Antibody design against a legume receptor-like protein kinase

This site asks an antibody to handle greasy and polar chemistry side by side. Its largely helical surface mixes leucine, valine and methionine with serine, threonine, asparagine and glutamate. Covering hydrophobic groups can pay, but any polar group buried along the way needs a partner to replace the water it loses.

The target is a segment of receptor-like protein kinase 2: MAAGNVYSFGVILLELLTGKPAVTDGMELVKWVLSNPTNQDYILDFNVSRTSEAIRNHMLAILNIALVCVSTSPEARPTMKSVLEMLLNTR

The starting antibody variable domains are: VH: QVQLQQSGPELVRPGVSVKISCKGSGYTFTDDYMHWVKQSHAESLEWIGVIYPGNGNTNYNQKFKDKATMTVDISSSTAYLELARLTSEDSAIYYCARAVDILGSLHYWGQGTLVTVSS VL: DIVMTQTPKFLLVSAGDKVTITCKASQSVGGTLTWYQQKPGQSPKLLIYYASLRFTGVPDRFTGSGYGTDFTFTISTVQAEDLAVYFCQQYSGGRATFGGGTKVEIK

Predicted structure:
Amino acid sequence: MAAGNVYSFGVILLELLTGKPAVTDGMELVKWVLSNPTNQDYILDFNVSRTSEAIRNHMLAILNIALVCVSTSPEARPTMKSVLEMLLNTR
Amino acid sequence: QVQLQQSGPELVRPGVSVKISCKGSGYTFTDDYMHWVKQSHAESLEWIGVIYPGNGNTNYNQKFKDKATMTVDISSSTAYLELARLTSEDSAIYYCARAVDILGSLHYWGQGTLVTVSS
Amino acid sequence: DIVMTQTPKFLLVSAGDKVTITCKASQSVGGTLTWYQQKPGQSPKLLIYYASLRFTGVPDRFTGSGYGTDFTFTISTVQAEDLAVYFCQQYSGGRATFGGGTKVEIK
């Protein structure tokens, strides 16, 4: 599975988790996400992040998988097999 | 080839400040995160903080908030760590490290800068 | 602050032995757990990130596993060049902490 396919999958996950399209007003969603080193919590869609603690923790785990998929260096991106395994383990 | 080149060793007296540099090459400096790590001895790594050169945003380990200041110079692709009011406890090797995601893994490390604070 | 308890502190093994190092977090860090190798006189090098992902160029004998609070790092068949100090590192809440390190020596 090519590293570019993993990146695209990560962008789709970010769109679902943030409620934002991949590009808004000329800004790539990935660049917006990576612009703040401190707080993954405010990246999530506000309504999703206000649910139960258990659901929120699952969404954060999926967010972290998406964030590794969109690593700026292809050599730091997982394979699609690894991504699927990581997603299954968050269940 | 990604390279982080740090400034040379520092021998300083207590009470002064030192500024360590870390020049990045082989990647787009503003795309990635720069972290700083202190190593006091072989079994002691402490995270100082992270700076995002793209906008200058920082996050510090609370322990170092009054000791360390991280800055960047985008035009020279160089990150800086300034250590204030040095004491013997600040003697250590200081590393810069590049992270290619927001999740805190340190993918590439500089060679380290030895700071020795003489009594 | 999340405390990382890394065990053992020291291992003396023979070439070909299996090495197992553990890190336990004082509270859940999810999957954001990283393993580094620091050979004598060198900077740390990333081996394993996100608990189980092997970084580029890292041999298959190095593996990581775990989620939440309990993490394991394994060298399946240790080689002479694996003499090093190994560190785990967690990252959660925008802050990193390292384990106390494990010195691995080869007989």
């Amino acid at each position: 599975m090519a590293a570019g396919n993993v990146y695209s999958f990560g962008v789709i996950l970010l769109e679902l988790l943030t409620g934002k399209p991949a590009v808004t007003d000329g800004m790539e969603l990935v660049k917006w996400v990576l612009s703040n080193p401190t707080n993954q919590d405010y990246i999530l869609d506000f309504n999703v992040s206000r649910t139960s603690e258990a659901i929120r923790n699952h969404m954060l785990a999926i967010l972290n998988i998406a964030l590794v998929c969109v690593s700026t260096s292809p050599e730091a991106r997982p394979t699609m097999k690894s991504v699927l395994e990581m997603l299954l383990n968050t269940r | 080839q990604v390279q982080l080149q740090q400034s040379g060793p520092e021998l300083v007296r207590p009470g002064v400040s030192v500024k360590i540099s870390c020049k990045g090459s082989g990647y787009t400096f503003t795309d990635d995160y720069m972290h700083w790590v202190k190593q006091s001895h072989a079994e002691s790594l402490e995270w100082i903080g992270v700076i995002y050169p793209g906008n200058g945003n920082t996050n510090y380990n609370q322990k170092f908030k009054d000791k360390a200041t991280m800055t960047v110079d985008i035009s020279s692709s160089t990150a800086y760590l300034e250590l204030a009011r040095l004491t013997s406890e600040d003697s250590a090797i200081y590393y810069c490290a590049r992270a290619v995601d927001i999740l805190g893994s340190l993918h590439y490390w500089g060679q380290g800068t030895l700071v020795t604070v003489s009594s | 602050d999340i405390v990382m308890t890394q065990t053992p502190k020291f291992l003396l093994v023979s070439a070909g032995d299996k090495v197992t190092i553990t890190c336990k977090a004082s509270q859940s860090v999810g999957g954001t757990l990283t393993w580094y190798q620091q050979k004598p006189g060198q900077s740390p090098k990333l081996l394993i990130y996100y608990a189980s992902l092997r970084f580029t160029g890292v041999p298959d004998r190095f593996t990581g596993s775990g989620y939440g609070t309990d993490f394991t790092f394994t060298i399946s068949t240790v080689q002479a060049e694996d003499l090093a100090v190994y560190f785990c590192q967690q990252y959660s809440g925008g802050r990193a902490t390292f384990g106390g390190g494990t010195k691995v020596e080869i007989k």

Residues are numbered sequentially along each chain, with no antibody numbering scheme. Every structure and binding verdict here is computed, and none is measured.

At the start, the heavy chain covers the target's Leu34 to Thr38 and reaches its third loop across to Leu67 and Thr72. The light chain lies over target Val68, Ala76 and Met86. Each design modifies the baseline, the best sequence up to that point.

Design 1. Light-chain G93Q leaves predicted binding about the same. Gly93, in the third light-chain loop, only grazes target Thr38, and glutamine finds no lasting partner. The backbone of heavy-chain Ile102 gains a hydrogen bond to target Gln40 without evident benefit, so the baseline stays.

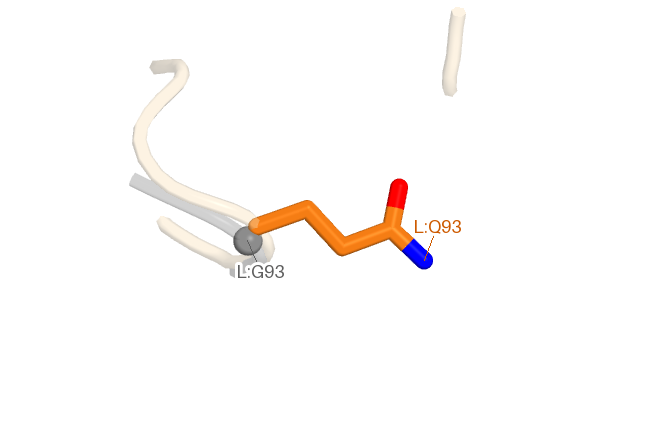
Light-chain G93Q, with the old side chain gray and the new one orange; target residues are blue in these close-ups, but none is near enough to draw here. In every panel, a dashed line is a polar contact in that particular model; the text follows the consensus of the predictions, so the two can differ.

Design 2. With light-chain G93E, the calculation is again indifferent. The light brush with target Thr38 disappears, and glutamate makes no consistent contact. Its charge probably stays in water, and the change is dropped.

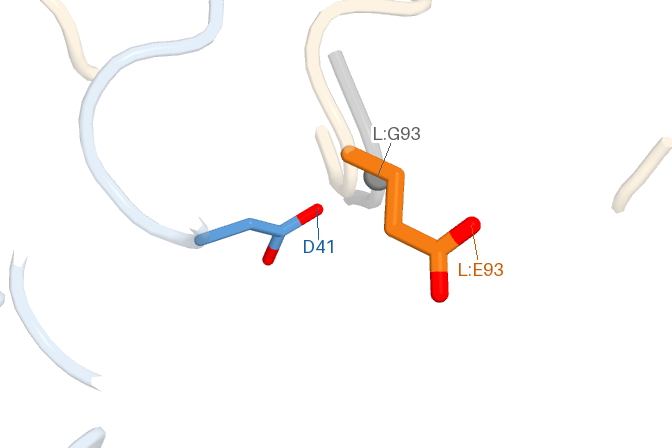
Light-chain G93E, shown with target Asp41.

Design 3. Light-chain F55W performs on a par with the baseline in silico. In the second light-chain loop, tryptophan rests against target Glu75 and Ala76 just as phenylalanine does. The larger ring reaches no new partner, and Phe55 stays.

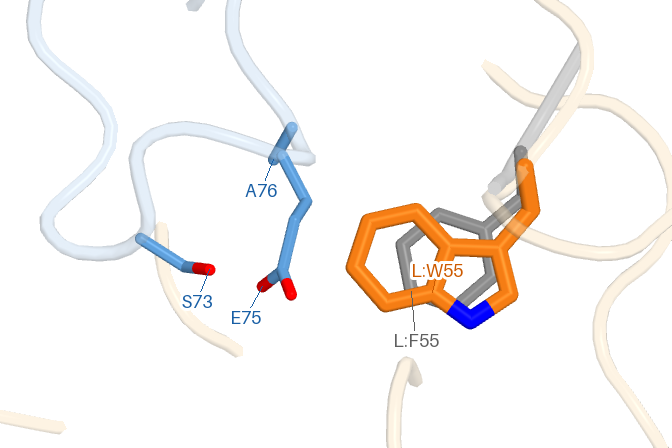
Light-chain F55W beside target Ser73, Glu75 and Ala76.

Design 4. Light-chain Y50M is favored by the calculation. Tyr50, also in the second loop, lies against target Asn64, Ile65 and Met86. Methionine keeps these neighbors and adds Val68, perhaps because a flexible, nonpolar side chain can follow this helical surface closely. Light-chain Thr32 also meets target Asn64, and the backbone of heavy-chain Ile102 bonds to target Gln40. This becomes the baseline.

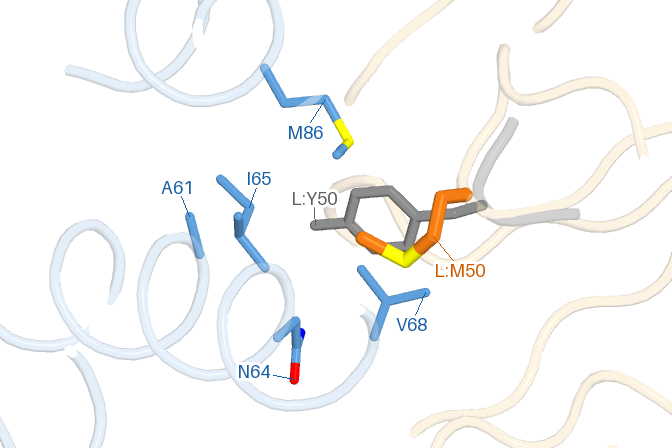
Light-chain Y50M among target Ala61, Asn64, Ile65, Val68 and Met86.

Design 5. Heavy-chain V100S is predicted to bind about as tightly as the baseline. This third-loop residue hydrogen-bonds to target Thr72 through its backbone, which serine can do as well as valine. Serine stays against target Ser73 and adds a hydrogen bond to it, while heavy-chain Ile102 loses its bond to target Gln40. Small polar rearrangements like these may simply cancel, and Val100 is retained.

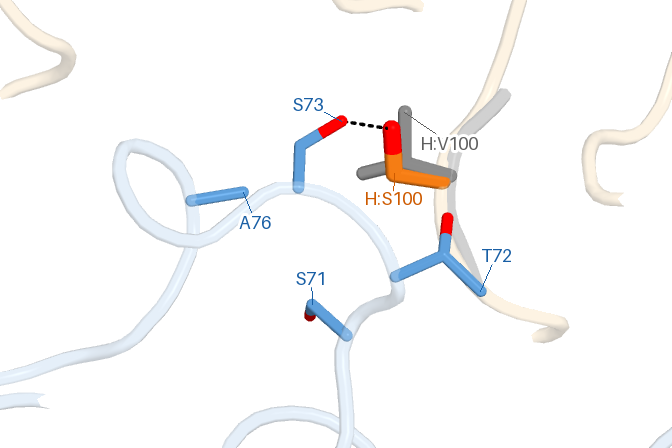
Heavy-chain V100S with target Ser71, Thr72, Ser73 and Ala76.

Design 6. Light-chain G93R makes no appreciable difference in silico. Glycine has no stable contact in this baseline, and arginine only skims target Asp41 despite their opposite charges. Light-chain Tyr67 picks up target Thr90, but the baseline stands. With amide, acid and base all neutral, position 93 looks peripheral.

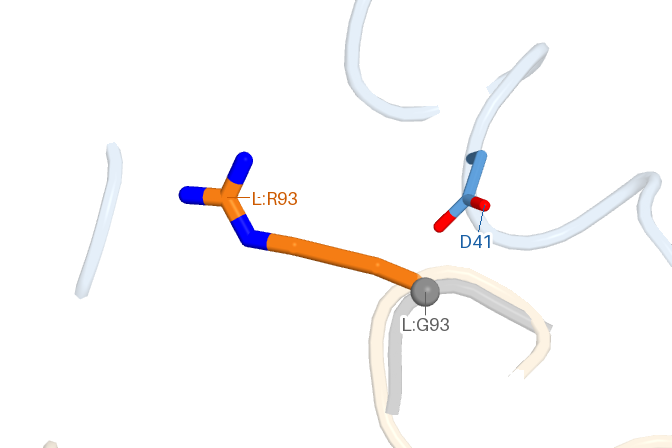
Light-chain G93R near target Asp41.

Design 7. With heavy-chain G104Y, the modelled interface improves. Gly104, in the third heavy-chain loop, has no regular partner, whereas tyrosine reaches far enough to hydrogen-bond to the backbone of target Pro37. Elsewhere, heavy-chain Asn57 bonds to the backbone of target Ser35, light-chain Tyr91 bonds to target Gln40, and light-chain Tyr67 meets target Thr90. Heavy-chain Asp101 gives up its bond to target Ser71. The benefit may come from both the new reach and the surrounding adjustments. Tyr104 joins light-chain Met50 in the baseline.

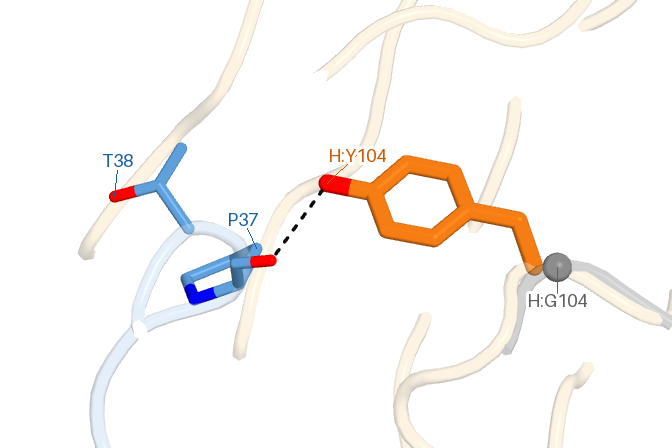
Heavy-chain G104Y next to target Pro37 and Thr38.

Design 8. Heavy-chain N59Q is a poorer predicted binder. Asn59, in the second heavy-chain loop, sits against target Thr38, but the longer glutamine shifts onto Pro37. Heavy-chain Tyr33 loses contact with that proline, and Tyr104 loses its bond to the proline's backbone. The extra methylene seems to disturb its neighbors, so Asn59 stays.

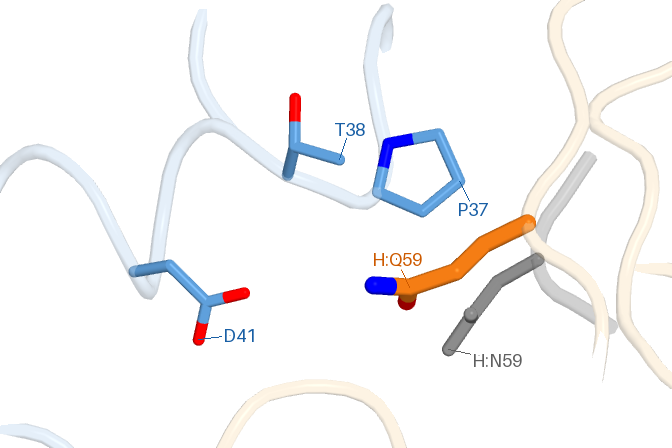
Heavy-chain N59Q with target Pro37, Thr38 and Asp41.

Design 9. Light-chain Y91T comes out roughly level in the calculation. Tyr91, in the third light-chain loop, leans on target Gln40 and hydrogen-bonds to it, while the shorter threonine makes no sustained contact. A visible hydrogen bond can evidently be dispensable, perhaps because water serves as well. The baseline keeps Tyr91.

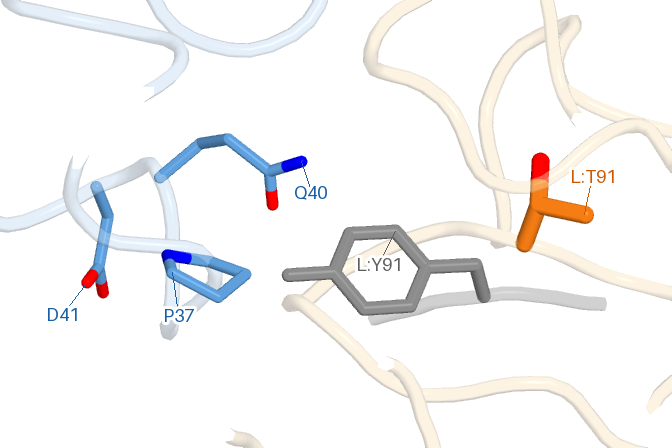
Light-chain Y91T with target Pro37, Gln40 and Asp41.

Design 10. Heavy-chain Y33I together with light-chain Y49L is predicted to bind much more weakly. Tyr33, in the first heavy-chain loop, covers target Leu34 and Pro37 and bonds to the Leu34 backbone. Tyr49, in the light-chain framework, covers target Val68 and Ala76 and bonds to the Ala76 backbone. Both replacements lack the ring and hydroxyl and make only glancing contact. Heavy-chain Val100 also loses a bond to target Thr72. The cost cannot be divided between the two changes, and neither is kept.

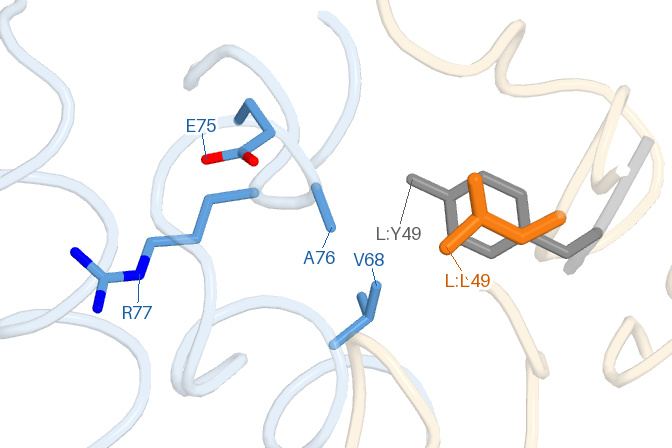
Light-chain Y49L with target Val68, Glu75, Ala76 and Arg77.

Design 11. Heavy-chain L103D is strongly disfavored by the calculation. Leu103, in the middle of the third heavy-chain loop, nestles against target Asn64, Leu67 and Val68. With aspartate, the model cannot place the antibody reliably, so there are no new contacts to interpret. A likely cause is the cost of taking a carboxylate out of water on a mostly hydrophobic patch. Leucine stays.

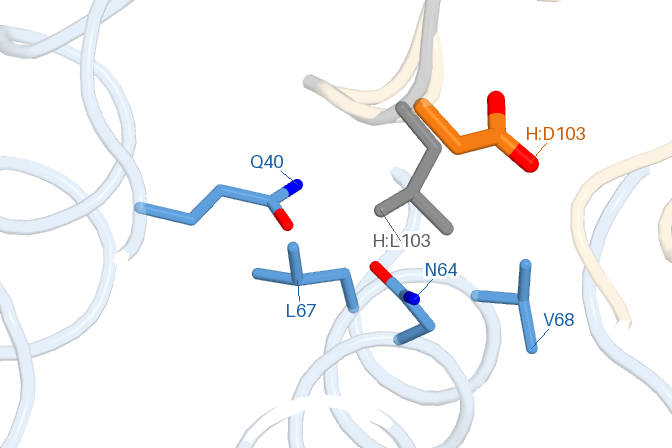
Heavy-chain L103D and target Gln40, Asn64, Leu67 and Val68, in an uncertain pose.

Design 12. Heavy-chain N59I underperforms in silico. Isoleucine keeps asparagine's contact with target Thr38, yet heavy-chain Tyr104 again loses its bond to the target Pro37 backbone. Heavy-chain Asp101 and light-chain Tyr67 also leave target Ser71 and Thr90, respectively. As with glutamine, a different shape at position 59 may unsettle the surrounding fit, and the change is discarded.

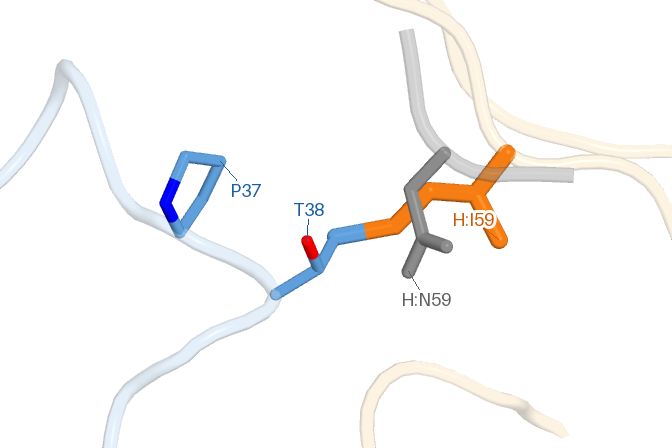
Heavy-chain N59I beside target Pro37 and Thr38.

Design 13. When heavy-chain D101Y is combined with light-chain G94H, the modelled interface deteriorates sharply. Asp101 touches target Ser71, and tyrosine extends this to Val68 and Ala76. Gly94, in the third light-chain loop, bonds to target Asp41 through its backbone; histidine also bonds to Asp41 and leans on Gln40. Light-chain Tyr91 loses Gln40, but that loss is tolerated in design 9. The contacts do not explain the drop, and neither change can be singled out. Both are dropped.

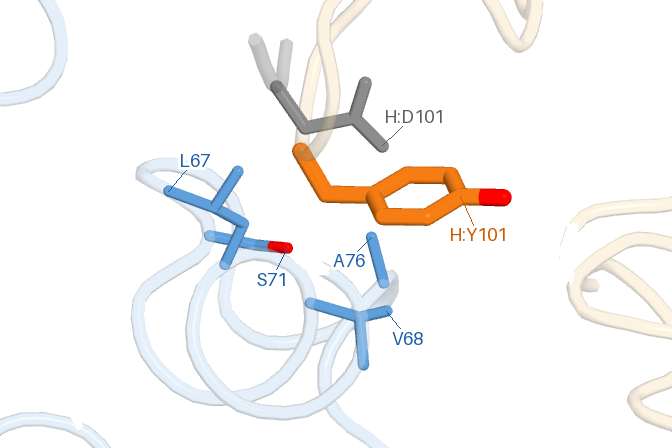
Heavy-chain D101Y with target Leu67, Val68, Ser71 and Ala76.

Design 14. Heavy-chain Y33Q plus heavy-chain N59D gives a poorer predicted binder. Glutamine merely brushes target Leu34 and Pro37 and lacks tyrosine's bond to the Leu34 backbone. Aspartate stays against target Thr38, while heavy-chain Asn55 loses its bond to the target Ser35 backbone. The missing ring is a plausible cause, but the other substitutions at position 59 are unfavorable on their own, so either change could be responsible. The baseline holds.

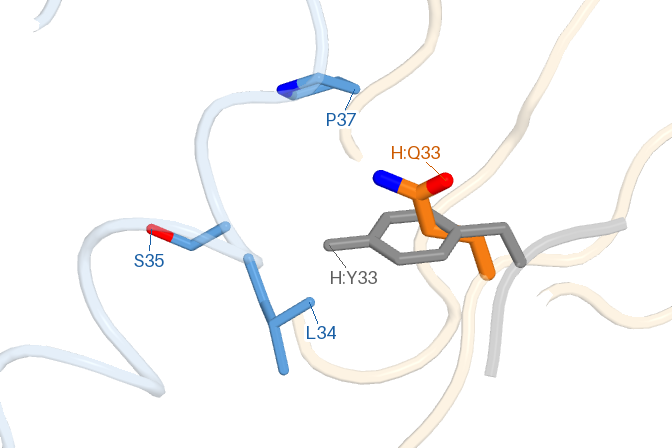
Heavy-chain Y33Q with target Leu34, Ser35 and Pro37.

Design 15. Heavy-chain I102G with light-chain M50Y outperforms the baseline in silico. Ile102 lies against target Leu34, Pro37 and Leu67, whereas glycine only grazes the two leucines. The restored Tyr50 keeps target Ile65 and Met86 but lacks methionine's contacts with Asn64 and Val68. Heavy-chain Asp32 settles against target Thr72, yet the interface mostly sheds contacts, so they do not account for the gain. Glycine might let the loop relax around Leu103 and Tyr104, but its effect is not isolated. Both changes are kept.

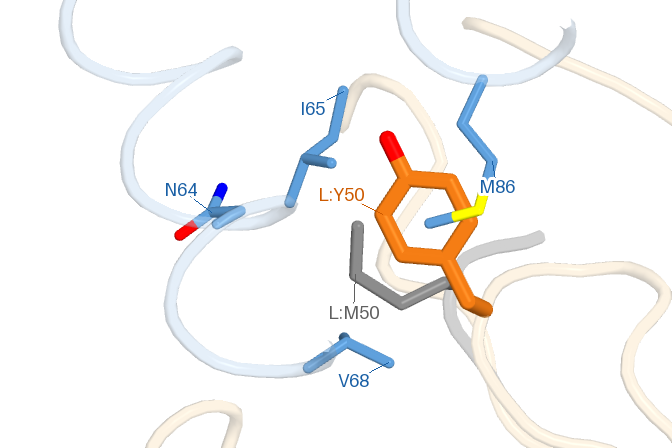
Light-chain M50Y with target Asn64, Ile65, Val68 and Met86.

Design 15 is the best overall, with a confidently modelled interface and much tighter predicted binding than the start. Because light-chain position 50 returns to tyrosine, it differs from the start only by heavy-chain I102G and G104Y.

The final sequence is: VH: QVQLQQSGPELVRPGVSVKISCKGSGYTFTDDYMHWVKQSHAESLEWIGVIYPGNGNTNYNQKFKDKATMTVDISSSTAYLELARLTSEDSAIYYCARAVDGLYSLHYWGQGTLVTVSS VL: DIVMTQTPKFLLVSAGDKVTITCKASQSVGGTLTWYQQKPGQSPKLLIYYASLRFTGVPDRFTGSGYGTDFTFTISTVQAEDLAVYFCQQYSGGRATFGGGTKVEIK

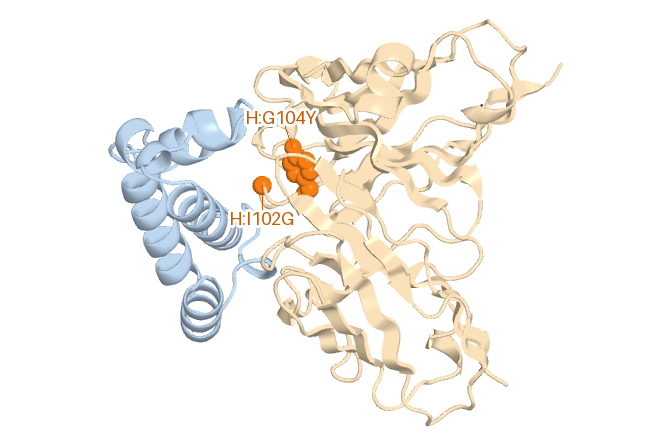
The final complex, with the target pale blue, the antibody pale orange and the side chains that differ from the start as orange spheres.

For this target, the predictions favor a hydrophobic side chain at heavy-chain 103, over target Leu67 and Val68, and a tyrosine at heavy-chain 104 that reaches the target Pro37 backbone. They prefer the compact asparagine at heavy-chain 59 to glutamine or isoleucine. They also support keeping heavy-chain Tyr33 and light-chain Tyr49, each pairing ring contact with a bond to the target's backbone, though neither is tested alone. Methionine is favored at light-chain 50 in the starting background, while the best design combines tyrosine there with glycine at heavy-chain 102.

The calculations tolerate the substitutions tried at light-chain 55, 91 and 93 and heavy-chain 100. They argue most strongly against a negative charge at heavy-chain 103, against swapping both Tyr33 and Tyr49 for aliphatic residues, and against adding bulky rings together at heavy-chain 101 and light-chain 94.